Scientist: Our target is a bacterial stress responsive A/B barrel domain, and the binder is an antibody Fv.

The target sequence is: MIRHMLLVRWKPEFPEAQRQDWLDKVRALPEKIETIRSLSVGADVLDGQRSWDHGLVADFDSLDDVRAYAVHPDHLPLIAISGPNTEAMASVDFTI

The starting Fv is: VH: QVQLVQSGAEVKKPGSSVKVSCKASGGSFRDTAIHWVRQAPGQGLEWMGIIFISSGFTYYNQRFKGRVTITADESTSTAYMELSSLRSEDTAVYYCARPGESIALLLTLAVWGQGTLVTVSS VL: DIVMTQTPLSLSVTPGQPASISCRSSQSLVNLFGFKLLHWYLQKPGQSPQLLIYEVSNRASGVPDRFSGSGSGTDFTLKISRVEAEDVGVYYCMQLLYVPYTFGQGTKLEIK

The predicted pose of the binder on its target:
């Protein structure tokens, strides 16, 4: 099983309403992408020195399922939103 | 085999609109995206925008300042690109394109339509 | 916007000789999942563009092995080991990392 973790830092000019819309659409992905075993996404609540704006954790049965997720037609529009509007992103994918 | 077939050439007057169709066959239409790319005579390729068919999500190159609208009809497996307020510099060949079917080709433009010449002249 | 810069813009090559086309991007083209979203297209005279090389170095189906792609970071190269008459056309690099997607200016290859 593979755990995918993502941290997002938005550009300051990206409006909160659109951040929430992105978050809602990400949260709905398991309904559309059956290979997602679990998904959690949310806003940071600590607001610490090293805090990012949003975090995502998703679990998949295999690395092949992660690769299929990466190019999935229901996922790609969310990348189109995040790509131009993020200041930074970081991710790690590891075996559990 | 996945194919894209476009509507025929058009001659338009400045200030009018054109709507080009792109009919897909083979492969899954619902699970793909359709891109539009144009090429003015003797010039390079210019990406215009995209539609993701299942979600209906679109993104337009801002160089067109809201003159481009991309739509799709799943029942006919056809995408459309409409360019409004035509100018002479909009004279170009307009292509539709989509990804291939394999995972390796889902982030490419592997399949192209034959192109549609739109001529804008007074 | 990610800027794609090709050099040269025009090549004239004796049949059987090698050709090399350079493409530079204004930023890295690797996405979060390790896909390298730099592709090469060939547009033969009077035809639609066709996918030639995807993800830097992978030949599309039916592409002869005299075509090869390489590169890393922001610098990419398309090579033809021995140019043939059928290779005439305009070569484009393209990034598919972030919208708006962008092409290089094109490199016109001619036989002399």
């Amino acid at each position: 099983m593979i755990r995918h973790m993502l941290l997002v830092r938005w550009k300051p000019e990206f409006p909160e309403a659109q951040r929430q819309d992105w978050l809602d659409k990400v949260r709905a992905l398991p309904e559309k992408i059956e290979t997602i075993r679990s998904l959690s996404v949310g806003a940071d609540v600590l607001d610490g020195q090293r805090s990012w704006d949003h975090g995502l954790v998703a679990d998949f049965d295999s690395l092949d399922d992660v690769r299929a997720y990466a190019v999935h037609p229901d996922h790609l529009p969310l990348i189109a939103i995040s790509g131009p509007n993020t200041e930074a992103m970081a991710s790690v994918d590891f075996t559990i | 085999q996945v194919q894209l077939v476009q509507s025929g050439a058009e001659v338009k007057k400045p200030g009018s609109s054109v709507k080009v169709s792109c009919k897909a066959s083979g492969g899954s239409f619902r699970d793909t995206a359709i891109h539009w790319v144009r090429q003015a005579p003797g010039q390079g390729l210019e990406w215009m925008g995209i539609i993701f068919i299942s979600s209906g999500f679109t993104y337009y190159n801002q160089r067109f300042k809201g003159r481009v609208t991309i739509t799709a009809d799943e029942s006919t497996s056809t995408a459309y690109m409409e360019l409004s307020s035509l100018r002479s510099e909009d004279t170009a060949v307009y292509y539709c394109a989509r990804p291939g079917e394999s995972i390796a080709l889902l982030l490419t433009l592997a399949v192209w339509g034959q192109g549609t010449l739109v001529t804008v002249s007074s | 916007d990610i800027v794609m810069t090709q050099t040269p813009l025009s090549l004239s090559v004796t049949p059987g000789q090698p050709a090399s086309i350079s493409c530079r991007s204004s930023q890295s083209l690797v996405n979060l999942f390790g896909f390298k979203l730099l592709h090469w297209y060939l547009q033969k005279p009077g035809q639609s563009p066709q996918l030639l090389i995807y993800e830097v170095s992978n030949r599309a189906s039916g592409v002869p092995d005299r075509f090869s792609g390489s590169g890393s970071g922001t610098d990419f190269t398309l090579k033809i080991s021995r140019v043939e008459a059928e290779d005439v056309g305009v070569y484009y690099c393209m990034q598919l990392l972030y919208v708006p997607y962008t092409f290089g200016q094109g490199t016109k290859l001619e036989i002399k």

Where does the antibody sit?

Colleague: Mainly on a helical stretch of the target from Val66 to Pro84, which includes a short loop, and on nearby strand residues. Numbering runs sequentially along each chain, and I call antibody residues heavy or light. Every structure and outcome here is a model's prediction, with no laboratory measurement behind it. Each mutant is compared with its parent, the best design up to that point.

Scientist: What does heavy Leu106Asp do, in CDR-H3?

Colleague: It is predicted to be very harmful. The leucine rests against target Val71, whereas the mutant cannot be placed reliably. A short, charged side chain is probably a poor partner for that nonpolar surface.

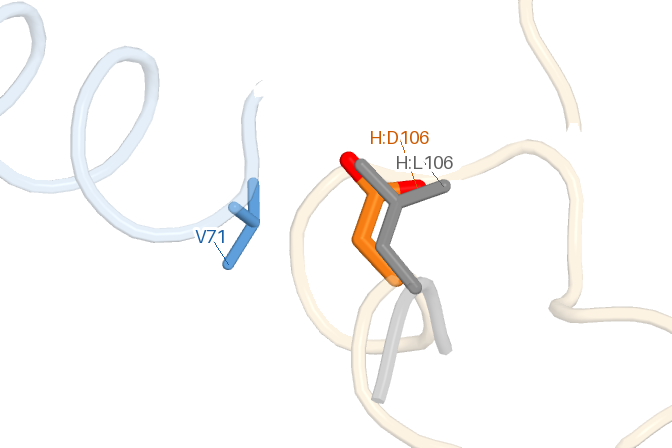
Heavy Leu106Asp is shown with the old side chain in gray, the new one in orange and target Val71 in blue. Here and below, any dashes link polar atoms that lie close in one sampled model; the text follows the consensus of the predictions, so the two can differ.

Scientist: And heavy Ile103Trp, in the same loop?

Colleague: That mutant is far less likely to bind, by the model. The isoleucine only grazes target Val71, and with tryptophan no convincing complex emerges. There may be too little room for the bulky indole.

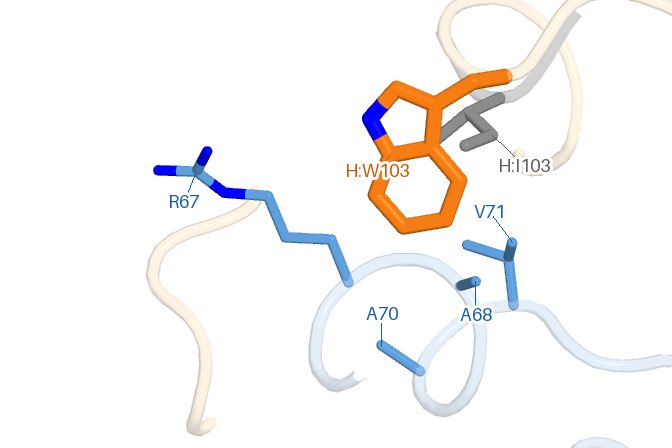
Heavy Ile103Trp is laid onto the parent's pose beside target Arg67, Ala68, Ala70 and Val71.

Scientist: What about light Leu96Thr, in CDR-L3?

Colleague: It is a poorer predicted binder. The leucine has no consistent contact with the target, yet the mutant's placement becomes uncertain. The contacts don't explain this, though leucine might support the loop's shape.

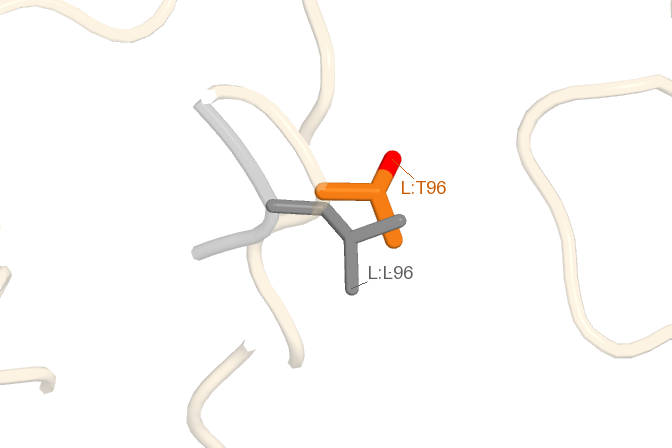
Light Leu96Thr is shown with no target residue near enough to draw.

Scientist: How does light Phe33Ala fare, in CDR-L1?

Colleague: The model finds it very harmful. The ring nestles among target His4, Val66, Tyr69, Ala70 and His75. Alanine's methyl presumably leaves that space empty, and the antibody has no dependable placement.

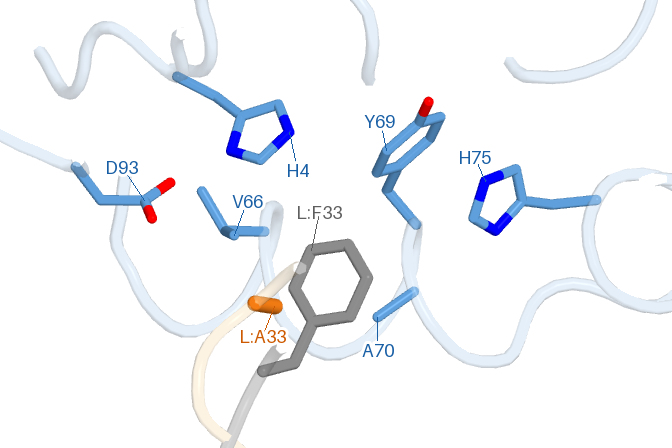
Light Phe33Ala is shown with target His4, Val66, Tyr69, Ala70, His75 and Asp93.

Scientist: And light Phe33Ser?

Colleague: It too is a much poorer predicted binder. The ring's contacts give way to an uncertain complex. Serine is small and polar, so it likely cannot replace a broad hydrophobic surface.

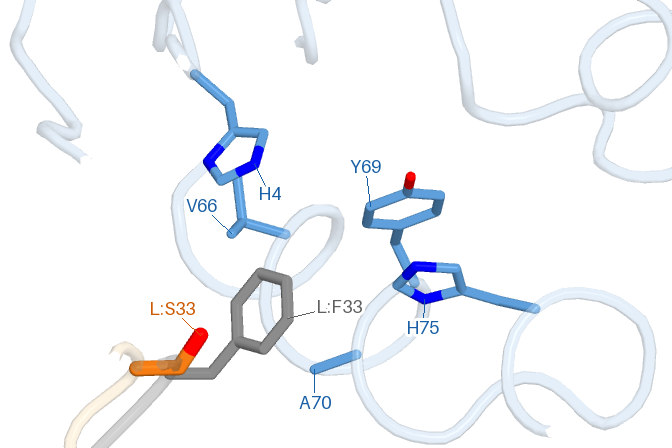
Light Phe33Ser is overlaid on the parent's pose among target His4, Val66, Tyr69, Ala70 and His75.

Scientist: What about light Phe33Leu?

Colleague: Binding is again far less likely, by the model, which cannot settle on an arrangement. Leucine is hydrophobic, so this suggests the pocket also needs phenylalanine's size or flat aromatic shape.

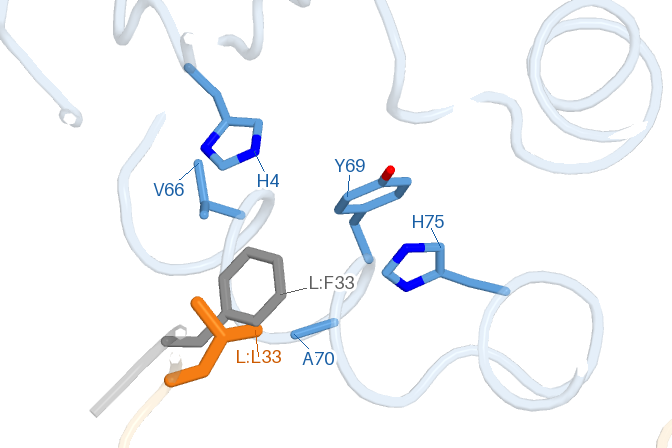
Light Phe33Leu is shown among target His4, Val66, Tyr69, Ala70 and His75.

Scientist: What happens with light Tyr98Leu, in CDR-L3?

Colleague: It is a much better predicted binder and becomes the parent. Tyrosine lies against target Gly83, while leucine meets both Gly83 and Pro84. A branched, nonpolar side chain may fit more closely over the exposed backbone and proline ring.

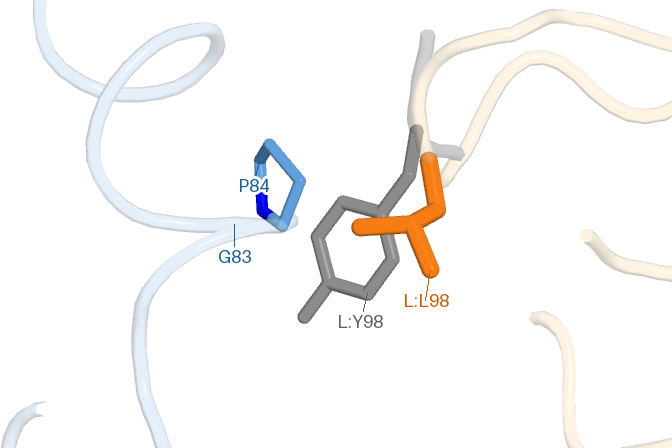
Light Tyr98Leu is shown beside target Gly83 and Pro84.

Scientist: And heavy Phe57Tyr, in CDR-H2?

Colleague: That is predicted to be harmless but no gain, so the parent stays. Phenylalanine touches target Pro77 and Ile81, and tyrosine keeps only Pro77. Perhaps a ring against the proline is the more important part.

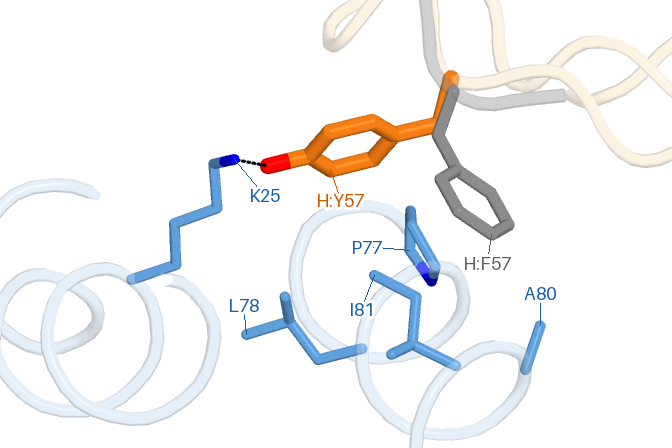
Heavy Phe57Tyr is shown with target Lys25, Pro77, Leu78, Ala80 and Ile81.

Scientist: What does light Leu32Asn do, in CDR-L1?

Colleague: It is predicted to be harmful. Leucine presses against target Met89, whereas asparagine only brushes target Leu6, Met89 and Ser91. The two are similar in size, so the polar amide is the likely mismatch with methionine.

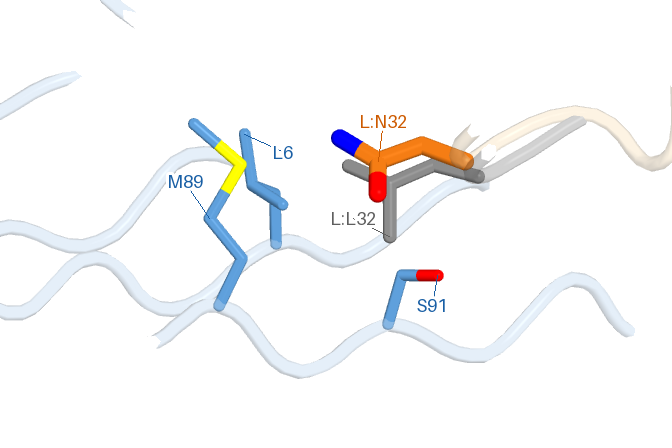
Light Leu32Asn is shown near target Leu6, Met89 and Ser91.

Scientist: How about heavy Ala33Asn, in CDR-H1?

Colleague: This mutant is more likely to bind, by the model, and is carried forward. Alanine makes no lasting contact, while asparagine just reaches target Leu76. It may fill a small gap, but so faint a touch hardly explains the gain.

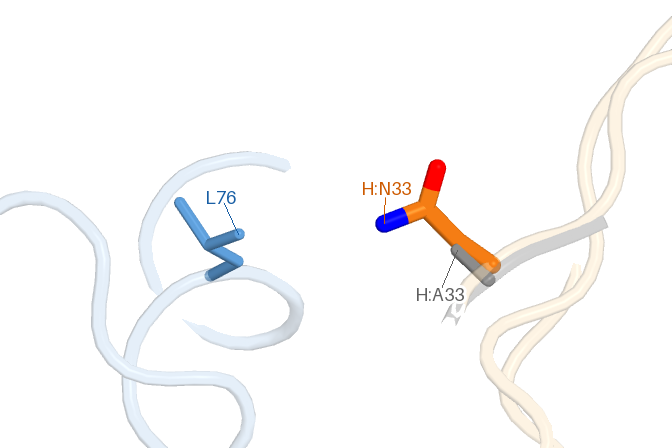
Heavy Ala33Asn is shown beside target Leu76.

Scientist: And heavy Tyr59Gly, in CDR-H2?

Colleague: The result is a poorer predicted binder. Tyrosine only skims target Pro84, but glycine loses that contact, and light Leu98 and Val99 lose their hold on the same proline. The tyrosine may therefore brace this corner of the interface, or glycine may loosen the backbone.

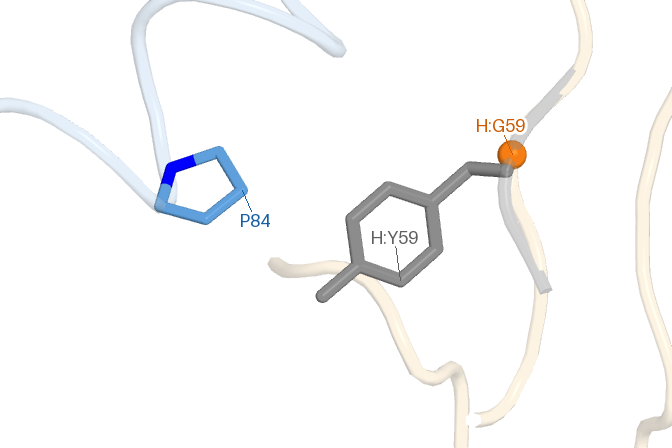
Heavy Tyr59Gly is shown beside target Pro84.

Scientist: What comes of heavy Asp31Lys, in CDR-H1?

Colleague: The prediction is neutral, so aspartate stays. Both side chains lie against target Pro73, and light Phe35 adds a contact with target Arg67 to no evident benefit. Charge seems to matter little at this position.

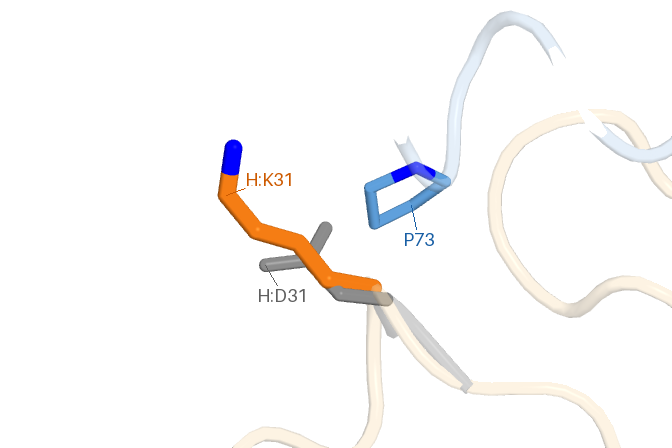
Heavy Asp31Lys is shown beside target Pro73.

Scientist: What about heavy Phe52Leu, in CDR-H2?

Colleague: It is predicted to be very harmful. The ring spans target Leu76, Pro77 and Ala80. Leucine meets Pro73, Leu76 and Pro77 instead, and the antibody shifts. Heavy Ile50 and Phe57 pick up target Leu76, and heavy Tyr59 reaches target Ala80. Meanwhile heavy Asp31, Phe57 and Leu107 lose target Pro73, Ile81 and Leu76, respectively. The ring seems to set the antibody's position, and the new contacts don't compensate.

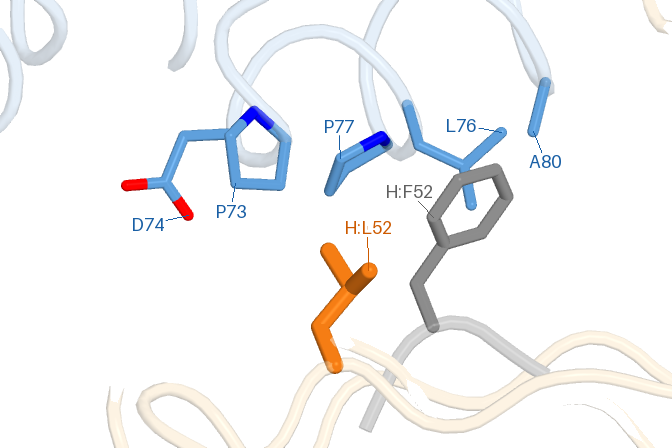
Heavy Phe52Leu is shown with target Pro73, Asp74, Leu76, Pro77 and Ala80.

Scientist: And heavy Asp31Tyr?

Colleague: By the model, it is about as likely to bind as the parent, and it isn't kept. Tyrosine touches target Pro73 as aspartate and lysine do, which suggests an undemanding contact.

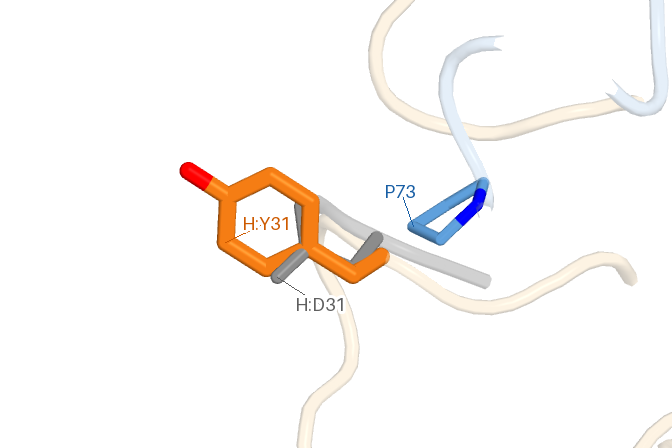
Heavy Asp31Tyr is shown beside target Pro73.

Scientist: How does heavy Leu106Lys fare?

Colleague: It is predicted to be helpful, and this mutant becomes the parent. Lysine keeps leucine's contact with target Val71. Heavy Ile103 now settles against target Ala68 and Val71, and light Phe35 against target Arg67. Lysine's long carbon stem can plausibly cover the valine while its charge reaches water, which the short aspartate could not manage. The sign of the charge may also matter, though no salt bridge appears.

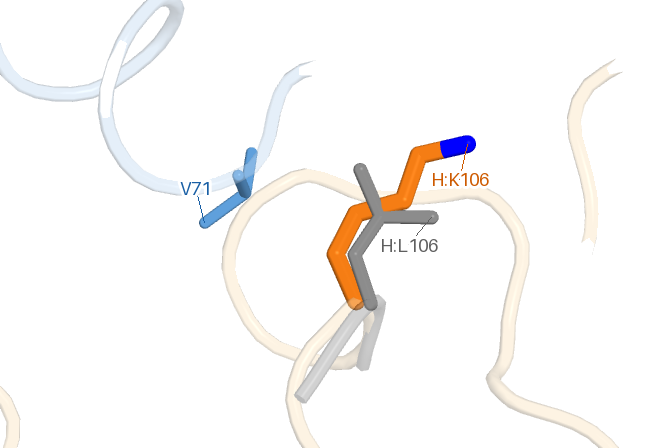
Heavy Leu106Lys is shown beside target Val71.

Scientist: What does light Phe33Ser do in this parent?

Colleague: It makes a poorer predicted binder. The ring's contacts with target His4, Val66, Tyr69, Ala70 and His75 shrink to faint touches on Arg67 and Ala70. The penalty is milder than before, perhaps because the rest of the interface now holds the antibody in place.

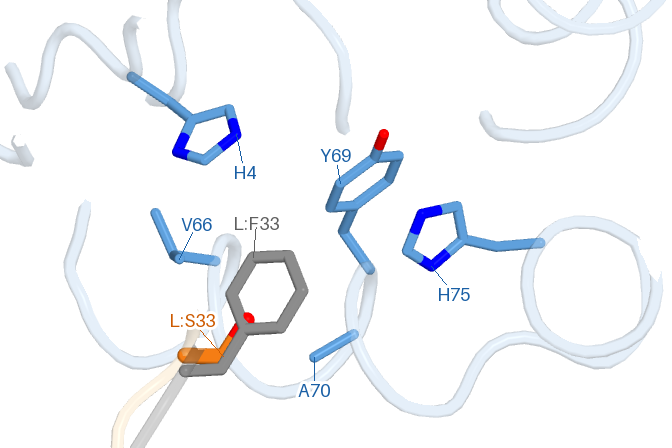
Light Phe33Ser is shown among target His4, Val66, Tyr69, Ala70 and His75.

Scientist: Which design ranks highest overall?

Colleague: The one with light Tyr98Leu + heavy Ala33Asn + heavy Leu106Lys. It is a far better predicted binder than the start, and its interface is modelled with confidence.

Its sequence is: VH: QVQLVQSGAEVKKPGSSVKVSCKASGGSFRDTNIHWVRQAPGQGLEWMGIIFISSGFTYYNQRFKGRVTITADESTSTAYMELSSLRSEDTAVYYCARPGESIALKLTLAVWGQGTLVTVSS VL: DIVMTQTPLSLSVTPGQPASISCRSSQSLVNLFGFKLLHWYLQKPGQSPQLLIYEVSNRASGVPDRFSGSGSGTDFTLKISRVEAEDVGVYYCMQLLLVPYTFGQGTKLEIK

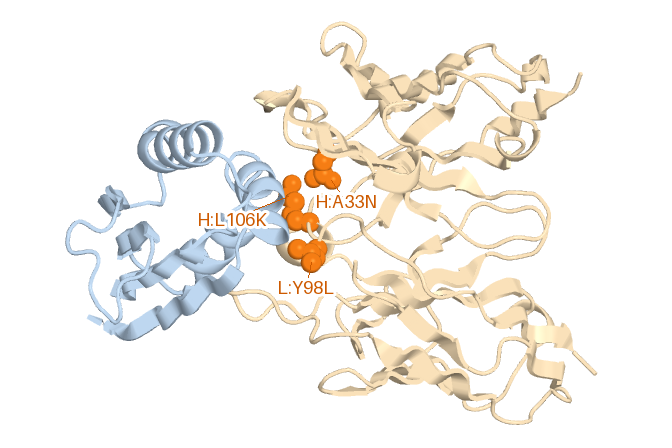
The whole complex shows the target in pale blue and the antibody in pale orange, with side chains that differ from the start as orange spheres.

Scientist: So what does this target want from a binder?

Colleague: The predictions favor mostly nonpolar contact built around two phenylalanines: light Phe33 in the pocket by target Tyr69 and His75, and heavy Phe52 over target Leu76, Pro77 and Ala80. Leucine replaces neither. They also favor leucine at light 98 against target Gly83 and Pro84, leucine at light 32 against target Met89, asparagine at heavy 33, and a long carbon stem at heavy 106 against target Val71, with lysine ahead of leucine.

Heavy 31 tolerates varied side chains, and heavy 57 accepts phenylalanine or tyrosine. The model disfavors aspartate at heavy 106, tryptophan at heavy 103 and asparagine at light 32. It also argues against trimming heavy Tyr59 or light Leu96, even though they make little or no direct contact with the target.